Engineer: Which surface of the target does this binder cover?

Analyst: One continuous patch: a loop rich in prolines and polar residues, the helix that comes later in the chain, and the short strand following that helix. The target is the C-terminal domain-containing histone-like protein H-NS from Acidithiobacillus; H-NS proteins are bacterial DNA-binding proteins. The binder is an antibody Fv, with a heavy-chain and a light-chain variable domain.

Engineer: Here are the sequences I'm starting from. Residues are numbered sequentially along each chain.

Target: MSILQELEAAKKAKEAADKRVEELLKQAKEEGLAEIRRIVEDLGLTAKDLLKLVPSEPQKMHRVRKSPAFWYQHPTDPNLVWKGAGPKPAWFKALSEEAQQACKIAAG

Starting design: VH: EVQLQQSGGELAKPGASVKMSCKSSGYSFTKSFFHWAKQAAGAGLEWIGYIYPESGNAAYNAAFKGKATLAADKSSSTAYMAAAALTSEDSAVYYCARVYGSRIEYWGQGTTLTVSS VL: DVLMTQAPLTLPVSLGDQASISCRSSQAFGDSEIKKLLEWYLQKPGQSPALLIYKASNRASGVPDRFSGSGSGTDFTLKISRVEAEDLGVYYCFQGLSFPLTFGGGTKLEIK

Backbone model:
Amino acid sequence: MSILQELEAAKKAKEAADKRVEELLKQAKEEGLAEIRRIVEDLGLTAKDLLKLVPSEPQKMHRVRKSPAFWYQHPTDPNLVWKGAGPKPAWFKALSEEAQQACKIAAG
Amino acid sequence: EVQLQQSGGELAKPGASVKMSCKSSGYSFTKSFFHWAKQAAGAGLEWIGYIYPESGNAAYNAAFKGKATLAADKSSSTAYMAAAALTSEDSAVYYCARVYGSRIEYWGQGTTLTVSS
Amino acid sequence: DVLMTQAPLTLPVSLGDQASISCRSSQAFGDSEIKKLLEWYLQKPGQSPALLIYKASNRASGVPDRFSGSGSGTDFTLKISRVEAEDLGVYYCFQGLSFPLTFGGGTKLEIK
Repeated sequence: MSILQELEAAKKAKEAADKRVEELLKQAKEEGLAEIRRIVEDLGLTAKDLLKLVPSEPQKMHRVRKSPAFWYQHPTDPNLVWKGAGPKPAWFKALSEEAQQACKIAAG
Repeated sequence: EVQLQQSGGELAKPGASVKMSCKSSGYSFTKSFFHWAKQAAGAGLEWIGYIYPESGNAAYNAAFKGKATLAADKSSSTAYMAAAALTSEDSAVYYCARVYGSRIEYWGQGTTLTVSS
Repeated sequence: DVLMTQAPLTLPVSLGDQASISCRSSQAFGDSEIKKLLEWYLQKPGQSPALLIYKASNRASGVPDRFSGSGSGTDFTLKISRVEAEDLGVYYCFQGLSFPLTFGGGTKLEIK
């Protein structure tokens, strides 16, 4: 068994684990939103109430703002990255909406 | 070192479909953009689209929407292009290419598709 | 669509000559945010395309320094200071600035 074969096998295992993590994160987000919906219904919360909750938790807002789930990377130059906050770069605006979605990558 | 090995040549009848492959060796298949291009005999290069294998998301040149479909299989480190409703105008060499660094660095050897008239 | 127009379409040369190939885009590459997403490829007879120049002026690994790229805005040039037999083939420019991404029509470098 060559070291190159071992490396390729390890890369395949990593890719499979990355896909599984991505699937679990999607499921966890769906479950979280369903739980939030139940709480909203149980307590009769309004949109106004929910807005109060969002501004009143700066640490959670900091964590959300500090760790965006996805970045955007130019399809021919991976060094061109937009982290999804602030002004859109000209290279990103020059892509069609389909291409903009297709250059979405997981945040590093 | 990255190498792209494309599937063998195809002979197809009009109206058929074909699926060609591009197996990538080397590091980080899922986090690299793959591009596809067409070159008809005696003609220049025509860009088809790209795919990001980690997400499976693809974008297409409008000229190839409905004709070409891009896909990736992470477990085999292989990118695919399918072409449907073939006509003689689809006869060409098809290339896959992989982004590395700040550019499209690696190219496959090409797959020749011949659609009988 | 950004149209990439190459000139000349065919460039006959003698070995040792200088060669100059132009590529003009229908849309300007901006300066203030520029990454000059313009690449040059050589396709030798019977072979796949191979990268020569990226970001308008950077030589890819293993490309001899007789090749140079320059230009900005709409006008880009590939120069070969002394043509060798291994340089023969079709040259393509390629833009990554705007979707869809597009190749130039090609310039065939051939012996007189």

What holds the two together at the start?

Analyst: On the heavy-chain side, F33 and H35 meet the target's P75, Y50 and A59 lie along its helix around E98, A99 and A102, and the CDR-H3 loop runs over T76, D77 and P78. On the light-chain side, L37 sits among the target's H74, D77 and L80, K55 forms a salt bridge with D77, and F99 reaches A94, L95, S96 and A99. All of this is modelled: the structures and the binding outcomes we discuss are computed, and none has been measured.

Engineer: Start with heavy-chain G101Y, in CDR-H3. What does it do to the binder's predicted affinity for the target?

Analyst: Lowers it, by the prediction. G101 only grazes the target's D77 and P78, and Y101 does no more, although the modelled pose shifts. The large ring brings no firm new contact; my inference is that the loop accommodates its bulk poorly. The parent stays as it was.

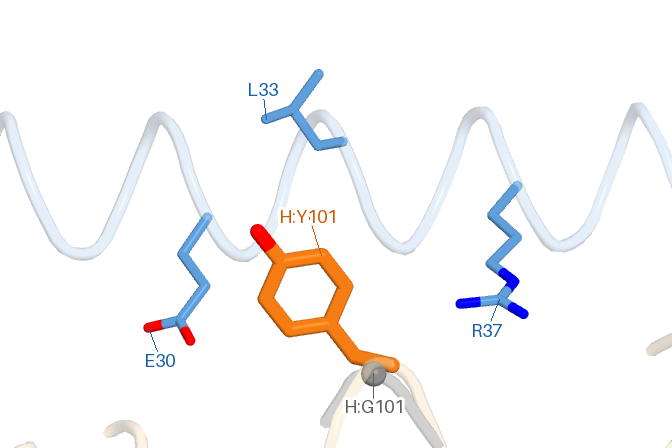
Heavy-chain G101Y, with the old side chain gray, the new one orange and the target's E30, L33 and R37 blue; the old binder is laid onto the new pose. Dashes in these pictures mark polar contacts in a single prediction; some don't hold up in repeat predictions, and the text doesn't count them.

Engineer: Next, heavy-chain R103T, also in CDR-H3. Say whether it raises predicted binding.

Analyst: It does, and plainly, so T103 is carried into the parent. R103 has a backbone-to-backbone hydrogen bond with the target's T76. T103 loses that and keeps only light contact with T76 and P78. The pose shifts: heavy-chain F33 now also reaches I105, while heavy-chain N57 gives up its hydrogen bond to the backbone of Q101. The contact list alone doesn't account for the gain. One inference is that the arginine's long, charged side chain, which has no listed contact of its own, is a burden here.

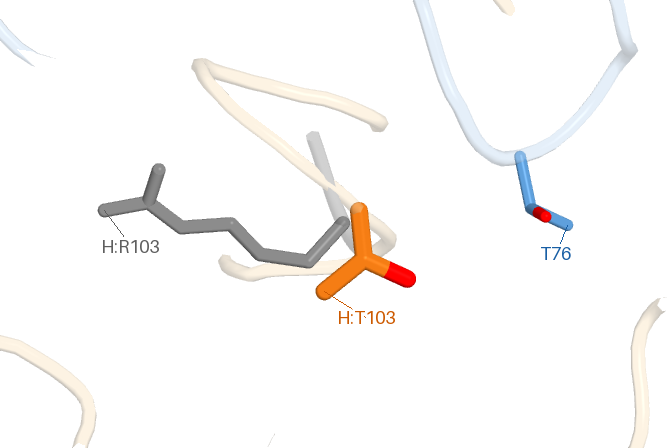
Heavy-chain R103T beside the target's T76, with the old binder laid onto the new pose.

Engineer: Now two edits together: heavy-chain F33W in CDR-H1 and heavy-chain S102W in CDR-H3. Quick sanity check on the predicted binding: gain, loss or wash?

Analyst: A predicted wash, so the parent is unchanged. F33 lies against the target's Q73, P75, C103 and I105. W33 keeps those neighbors, adds A102 and makes a hydrogen bond to Q73. S102 has only glancing contacts, whereas W102 settles against N79. In CDR-H3, G101 and T103 also pick up backbone hydrogen bonds, to N79 and T76. Against that, heavy-chain Y50 loses A99, A59 loses E98, and Y60 loses its backbone hydrogen bond to E98. The likely reading is that gains and losses cancel; the pair can't tell us what either tryptophan does alone.

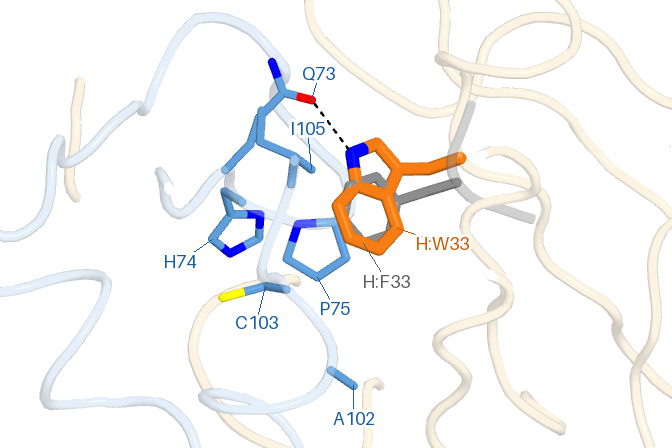
Heavy-chain F33W among the target's Q73, H74, P75, A102, C103 and I105.

Engineer: Back to the glycine, with heavy-chain G101F. Does it weaken or strengthen predicted binding to the target?

Analyst: Weakens it, in the model, and the parent keeps its glycine. G101 lightly meets the target's P78 and N79. F101 stays just as loose, with I39 added at the edge, and the pose shifts again. Tyrosine and phenylalanine both lose here, with or without a hydroxyl, which is consistent with the size of the ring being the problem.

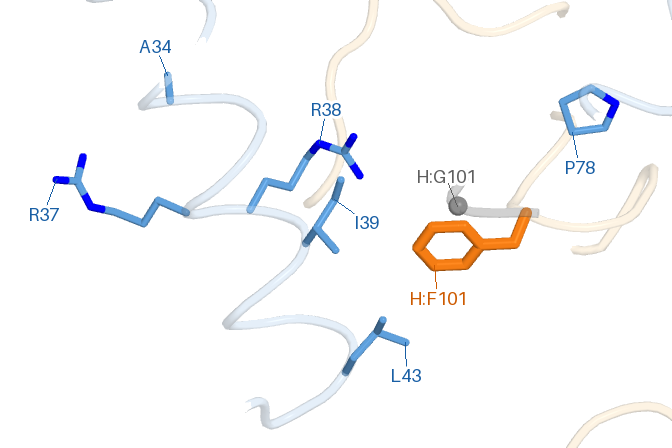
Heavy-chain G101F near the target's R37, I39, L43 and P78, among other nearby residues.

Engineer: Heavy-chain I104W, at the far end of the same loop. Categorise it by prediction: affinity-enhancing, affinity-reducing or affinity-neutral.

Analyst: Affinity-reducing, with a large predicted drop. I104 lies snugly against the target's T76, and W104 has only marginal contact with it. Heavy-chain T103 gains a hydrogen bond to the backbone of T76, but that doesn't rescue the variant. I infer that the space suits a compact greasy side chain and not a large aromatic one. Isoleucine stays in the parent.

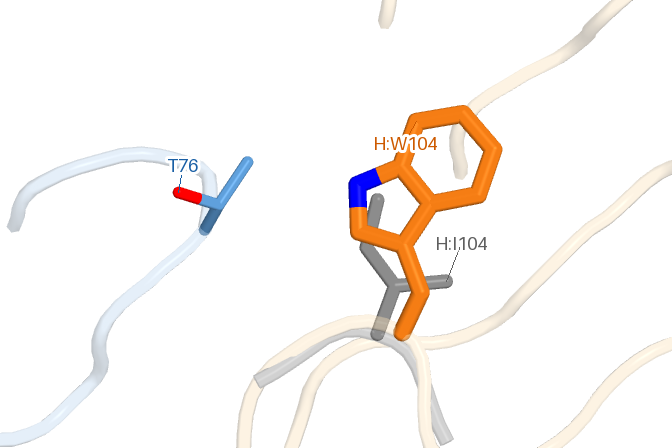
Heavy-chain I104W and the target's T76.

Engineer: Heavy-chain Y50F, in CDR-H2, removes a single hydroxyl. Which direction does predicted binding move?

Analyst: Upward, by a plain margin, so F50 joins the parent. Y50 rests against the target's P75, A99 and A102, and its side chain hydrogen-bonds to the backbone of A99. F50 keeps all three packing contacts and loses the hydrogen bond, with some shift in pose. A reasonable inference is that, among such nonpolar neighbors, burying the polar hydroxyl costs more than its hydrogen bond returns.

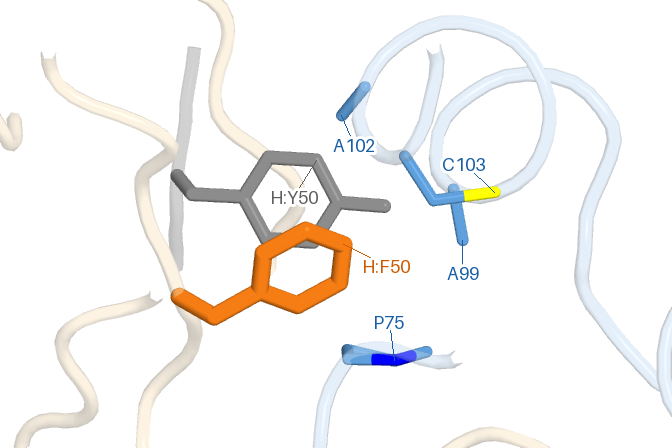
Heavy-chain Y50F against the target's P75, A99, A102 and C103.

Engineer: Heavy-chain H35T, in CDR-H1. What does that do to the predicted affinity?

Analyst: Lowers it, and the predicted loss is large. In the parent, H35 packs against the target's P75 and hydrogen-bonds to that residue's backbone. For T35 the model gives no pose reliable enough to read contacts from, so the explanation has to stay loose. Threonine is smaller and has no aromatic ring, and probably can't replace what histidine does here. H35 remains.

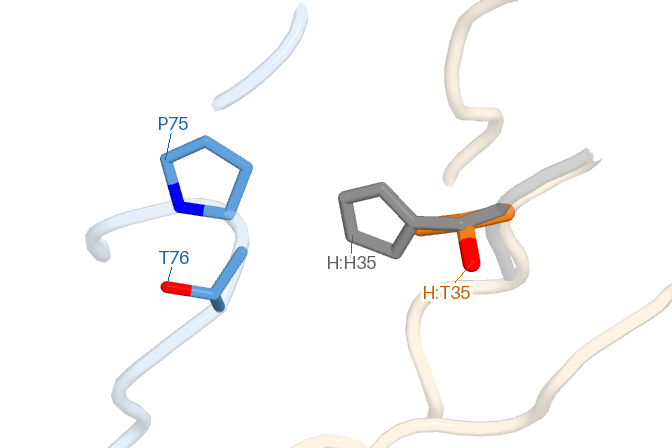
Heavy-chain H35T near the target's P75 and T76, with the variant laid onto the earlier design's pose.

Engineer: Two light-chain edits together: I34Q in CDR-L1 and L101F in CDR-L3. Say whether the pair raises predicted binding.

Analyst: It does, plainly, and both edits enter the parent. I34 only brushes the target's L80, while Q34 makes fuller contact with it. L101 has a slight touch on T76, whereas F101 lies against H74, P75, T76 and L95. The broader aromatic surface is a likely contributor, but the edits come as a pair, so neither can claim the gain.

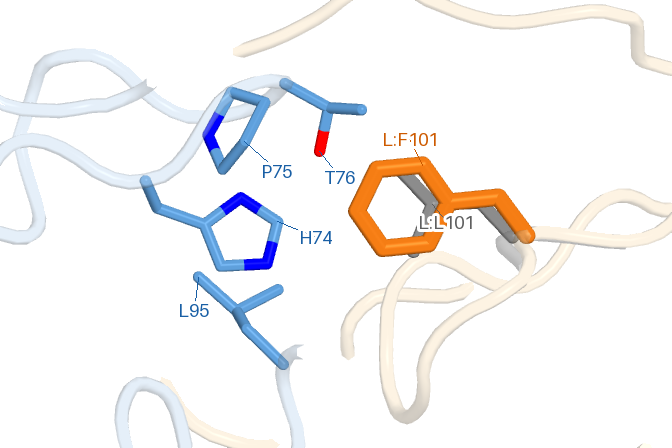
Light-chain L101F with the target's H74, P75, T76 and L95.

Engineer: Another pair, both in CDR-H2: heavy-chain N57D and heavy-chain A59K. Gain, loss or wash in the prediction?

Analyst: Loss, and a large one as modelled. N57 sits on the target's A102, but D57 has just a faint contact with Q101. A59 nestles against E98 and A99; K59 touches E98 and A102 instead. Around them, heavy-chain F50 comes away from A99, heavy-chain Y60 loses its backbone hydrogen bond to E98, and light-chain L37 leaves D77. Light-chain E33 and Q34 find L80 and A90, without making up the difference. Lysine's charge is opposite to that of E98, yet no salt bridge appears. The larger side chain may be disturbing a close-fitting region, though this pair doesn't separate the two edits. The parent stands.

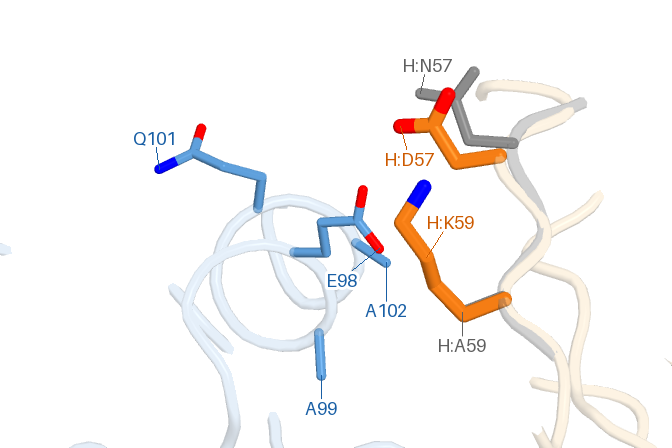
Heavy-chain N57D and A59K near the target's E98, A99, Q101 and A102, with the old binder laid onto the new pose.

Engineer: Light-chain F94P and light-chain F99L, both in CDR-L3. Do they weaken or strengthen predicted binding?

Analyst: They weaken it, with a large predicted loss. F94 packs against the target's T76, and P94 has no lasting contact. F99 covers L95, S96 and A99 and shares a backbone-to-backbone hydrogen bond with A94; L99 keeps only A99. Light-chain L37 also loses D77, and K55 loses its salt bridge to D77, while E33 gains L80. Two aromatic rings go at once, which plausibly strips away packing, but this variant can't divide the blame. Both phenylalanines stay.

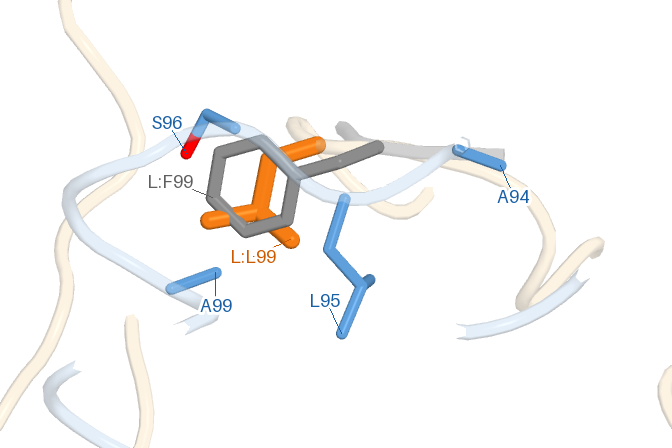
Light-chain F99L beside the target's A94, L95, S96 and A99.

Engineer: Heavy-chain A59R on its own, then. Categorise its predicted effect: affinity-enhancing, affinity-reducing or affinity-neutral.

Analyst: Affinity-reducing, again by a large predicted margin. A59 fits against the target's E98 and A99. R59 packs on E98 and A102 and hydrogen-bonds to the backbone of E98, but the neighbors lose contacts just as they do with K59: F50 from A99, Y60 from E98, and light-chain L37 from D77. Light-chain Q34 gains A90. Here a long, charged side chain at 59 is costly by itself, and the likely reason is its size. Alanine is kept.

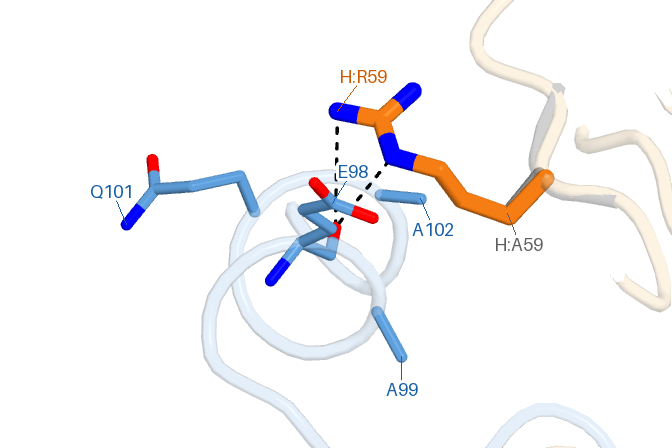
Heavy-chain A59R near the target's E98, A99, Q101 and A102, with the old binder laid onto the new pose.

Engineer: And light-chain F99L without the proline edit. Which direction does predicted binding move?

Analyst: Downward, plainly, though the predicted loss is smaller than for the pair. L99 again keeps A99 but gives up L95, S96 and the backbone hydrogen bond with A94. Light-chain L37 and K55 again lose D77, while E33 and Q34 pick up L80 and A90. Leucine is nonpolar too, so I infer that the aromatic ring's broader surface matters. The gap between this and the pair hints that F94P adds harm, without testing it alone. The parent holds.

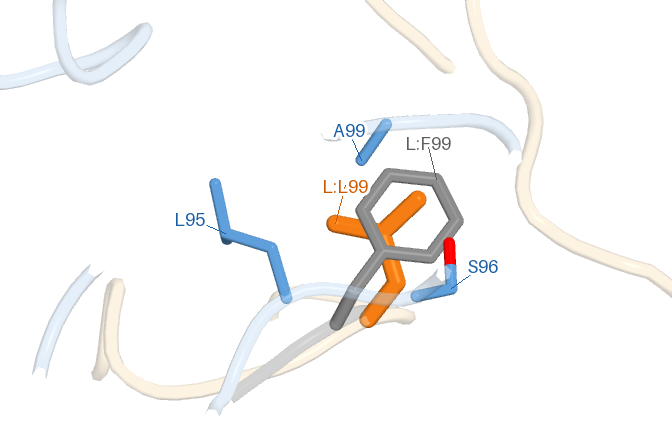
Light-chain F99L and the target's L95, S96 and A99, with the old binder laid onto the new pose.

Engineer: One edit in each chain: heavy-chain Y100G in CDR-H3 and light-chain K36R in CDR-L1. What do they do to the predicted affinity?

Analyst: Nothing meaningful; it holds steady in the model. Y100 has no lasting target contact, and G100 barely grazes P78, while neighboring G101 gains a backbone hydrogen bond to N79. K36 is also free of steady contact, whereas R36 forms a salt bridge with D77. But light-chain K55 loses its own salt bridge to D77, and L37 leaves D77 as E33 finds L80. One positive charge seems to have replaced another at the same acidic residue. The parent is unchanged.

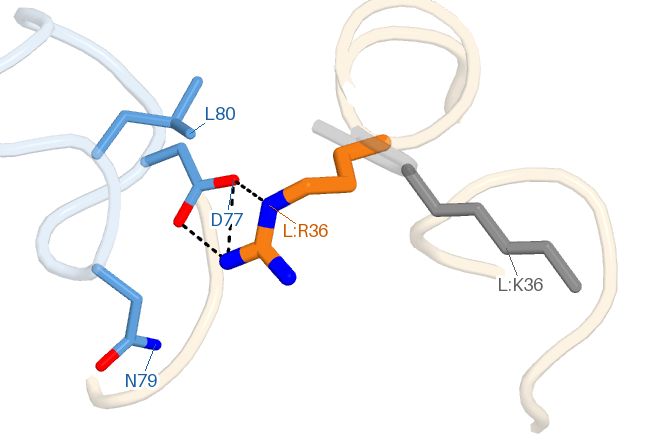
Light-chain K36R near the target's D77, N79 and L80.

Engineer: Heavy-chain S28G, in CDR-H1. Say whether it raises predicted binding.

Analyst: It doesn't; predicted binding is flat. Neither S28 nor G28 has a steady contact with the target, and nothing else in the interface changes notably. That fits a position outside the working surface. Serine stays in the parent.

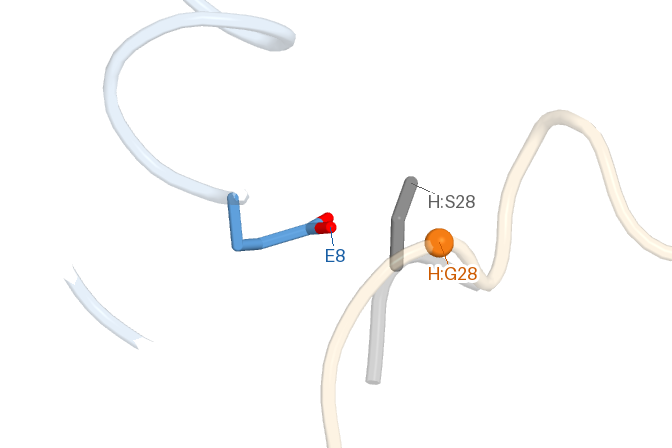
Heavy-chain S28G and the target's E8, with the old binder laid onto the new pose.

Engineer: Heavy-chain Y100G again, now with light-chain L97F in CDR-L3. Predicted gain, loss or wash?

Analyst: Wash, as far as the model can tell. G100 again just grazes the target's P78. L97 lightly touches A94, while F97 packs against A90, W91 and A94. That is a real increase in modelled contact with no predicted benefit, and the contacts don't say why. The parent stays put.

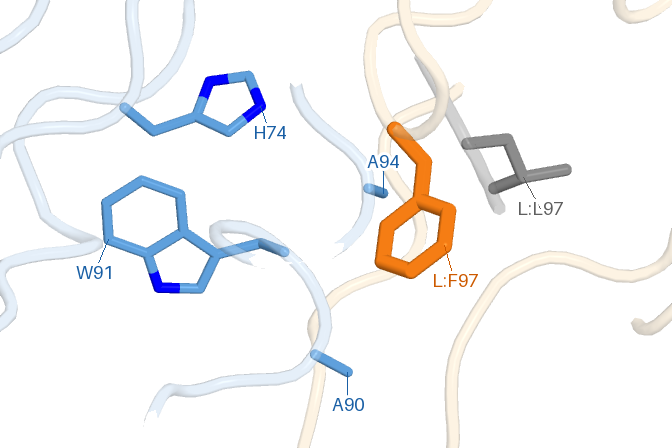
Light-chain L97F with the target's H74, A90, W91 and A94.

Engineer: Heavy-chain Y100G alone. Does it weaken or strengthen predicted binding?

Analyst: Neither; the prediction is steady. Y100 makes no lasting contact to lose, and G100 adds only its slight touch on the target's P78, along with the backbone hydrogen bond from G101 to N79. The tyrosine seems to contribute little to binding. Since this edit is flat alone, neither K36R nor L97F shows a clear effect on top of it. The parent keeps Y100.

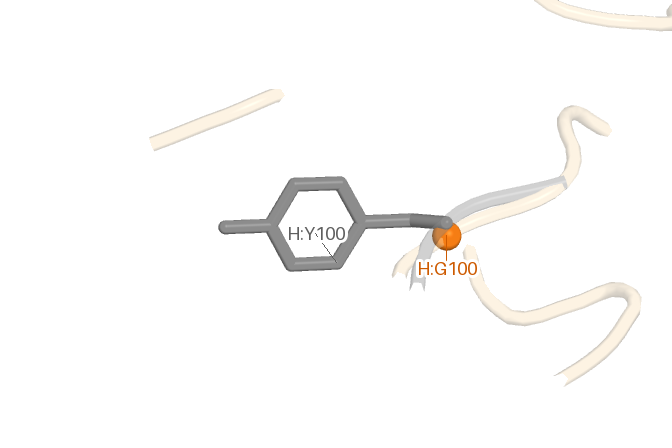
Heavy-chain Y100G, with no target residue close enough to be drawn.

Engineer: Light-chain G96Y, in CDR-L3. Categorise it by prediction: affinity-enhancing, affinity-reducing or affinity-neutral.

Analyst: Affinity-neutral, by the prediction. G96 makes a backbone hydrogen bond to the target's H74, and Y96 keeps it while packing against H74 and T76. In exchange, light-chain L37 loses H74 and D77, and F94 loses T76. The new ring probably takes over contacts that its neighbors already supply. The parent is not replaced.

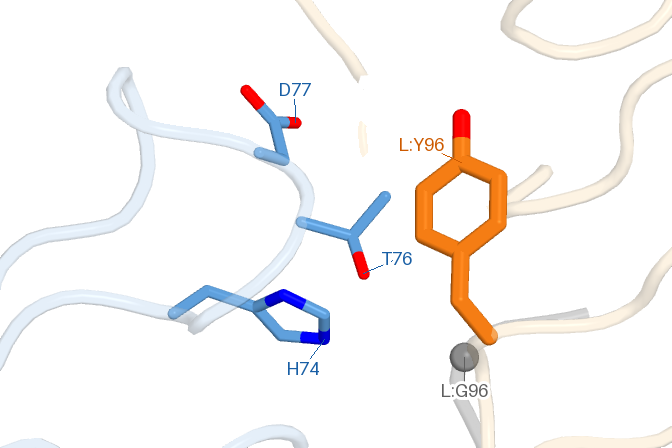
Light-chain G96Y with the target's H74, T76 and D77.

Engineer: So which design finishes best?

Analyst: The parent carrying heavy-chain Y50F and R103T with light-chain I34Q and L101F. It is predicted to bind far better than the starting design, and its modelled interface is confident.

Final design: VH: EVQLQQSGGELAKPGASVKMSCKSSGYSFTKSFFHWAKQAAGAGLEWIGFIYPESGNAAYNAAFKGKATLAADKSSSTAYMAAAALTSEDSAVYYCARVYGSTIEYWGQGTTLTVSS VL: DVLMTQAPLTLPVSLGDQASISCRSSQAFGDSEQKKLLEWYLQKPGQSPALLIYKASNRASGVPDRFSGSGSGTDFTLKISRVEAEDLGVYYCFQGLSFPFTFGGGTKLEIK

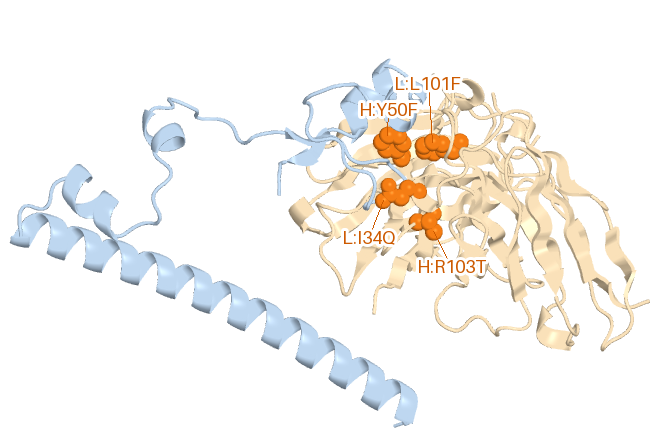
The whole final complex, with the target pale blue, the binder pale orange and the side chains that differ from the start shown as orange spheres.

Engineer: What does this target want from a binder?

Analyst: Around the target's P75 and the helix from E98 to A102, the predictions favor a close, mostly nonpolar fit. That means phenylalanine over tyrosine at heavy-chain 50, histidine over threonine at 35, and a small alanine at 59. Arginine at 59 costs a great deal alone, as does lysine paired with N57D, so the nearby acidic E98 is not a reason to place a long positive side chain there. At 33, phenylalanine serves well; tryptophan has been seen only in a flat pair.

Over T76 to N79, the predictions favor a compact CDR-H3: isoleucine rather than tryptophan at 104, threonine rather than arginine at 103, and glycine rather than a large aromatic at 101. Positions 28 and 100 look tolerant of glycine.

On the light chain, aromatic surface is favored where it lies against the target: phenylalanine over leucine at 99, and probably phenylalanine at 94, though proline there was tested only alongside F99L. Glutamine at 34 and phenylalanine at 101 are favored as a pair, with their separate shares unknown. L37 and K55 supply contacts around D77, including K55's salt bridge, but neither was edited directly. K36R shows that another salt bridge to D77 need not help, and L97F and G96Y show the same for extra aromatic contact. What the predictions favor is side chains that fit without displacing their neighbors, not simply more contacts.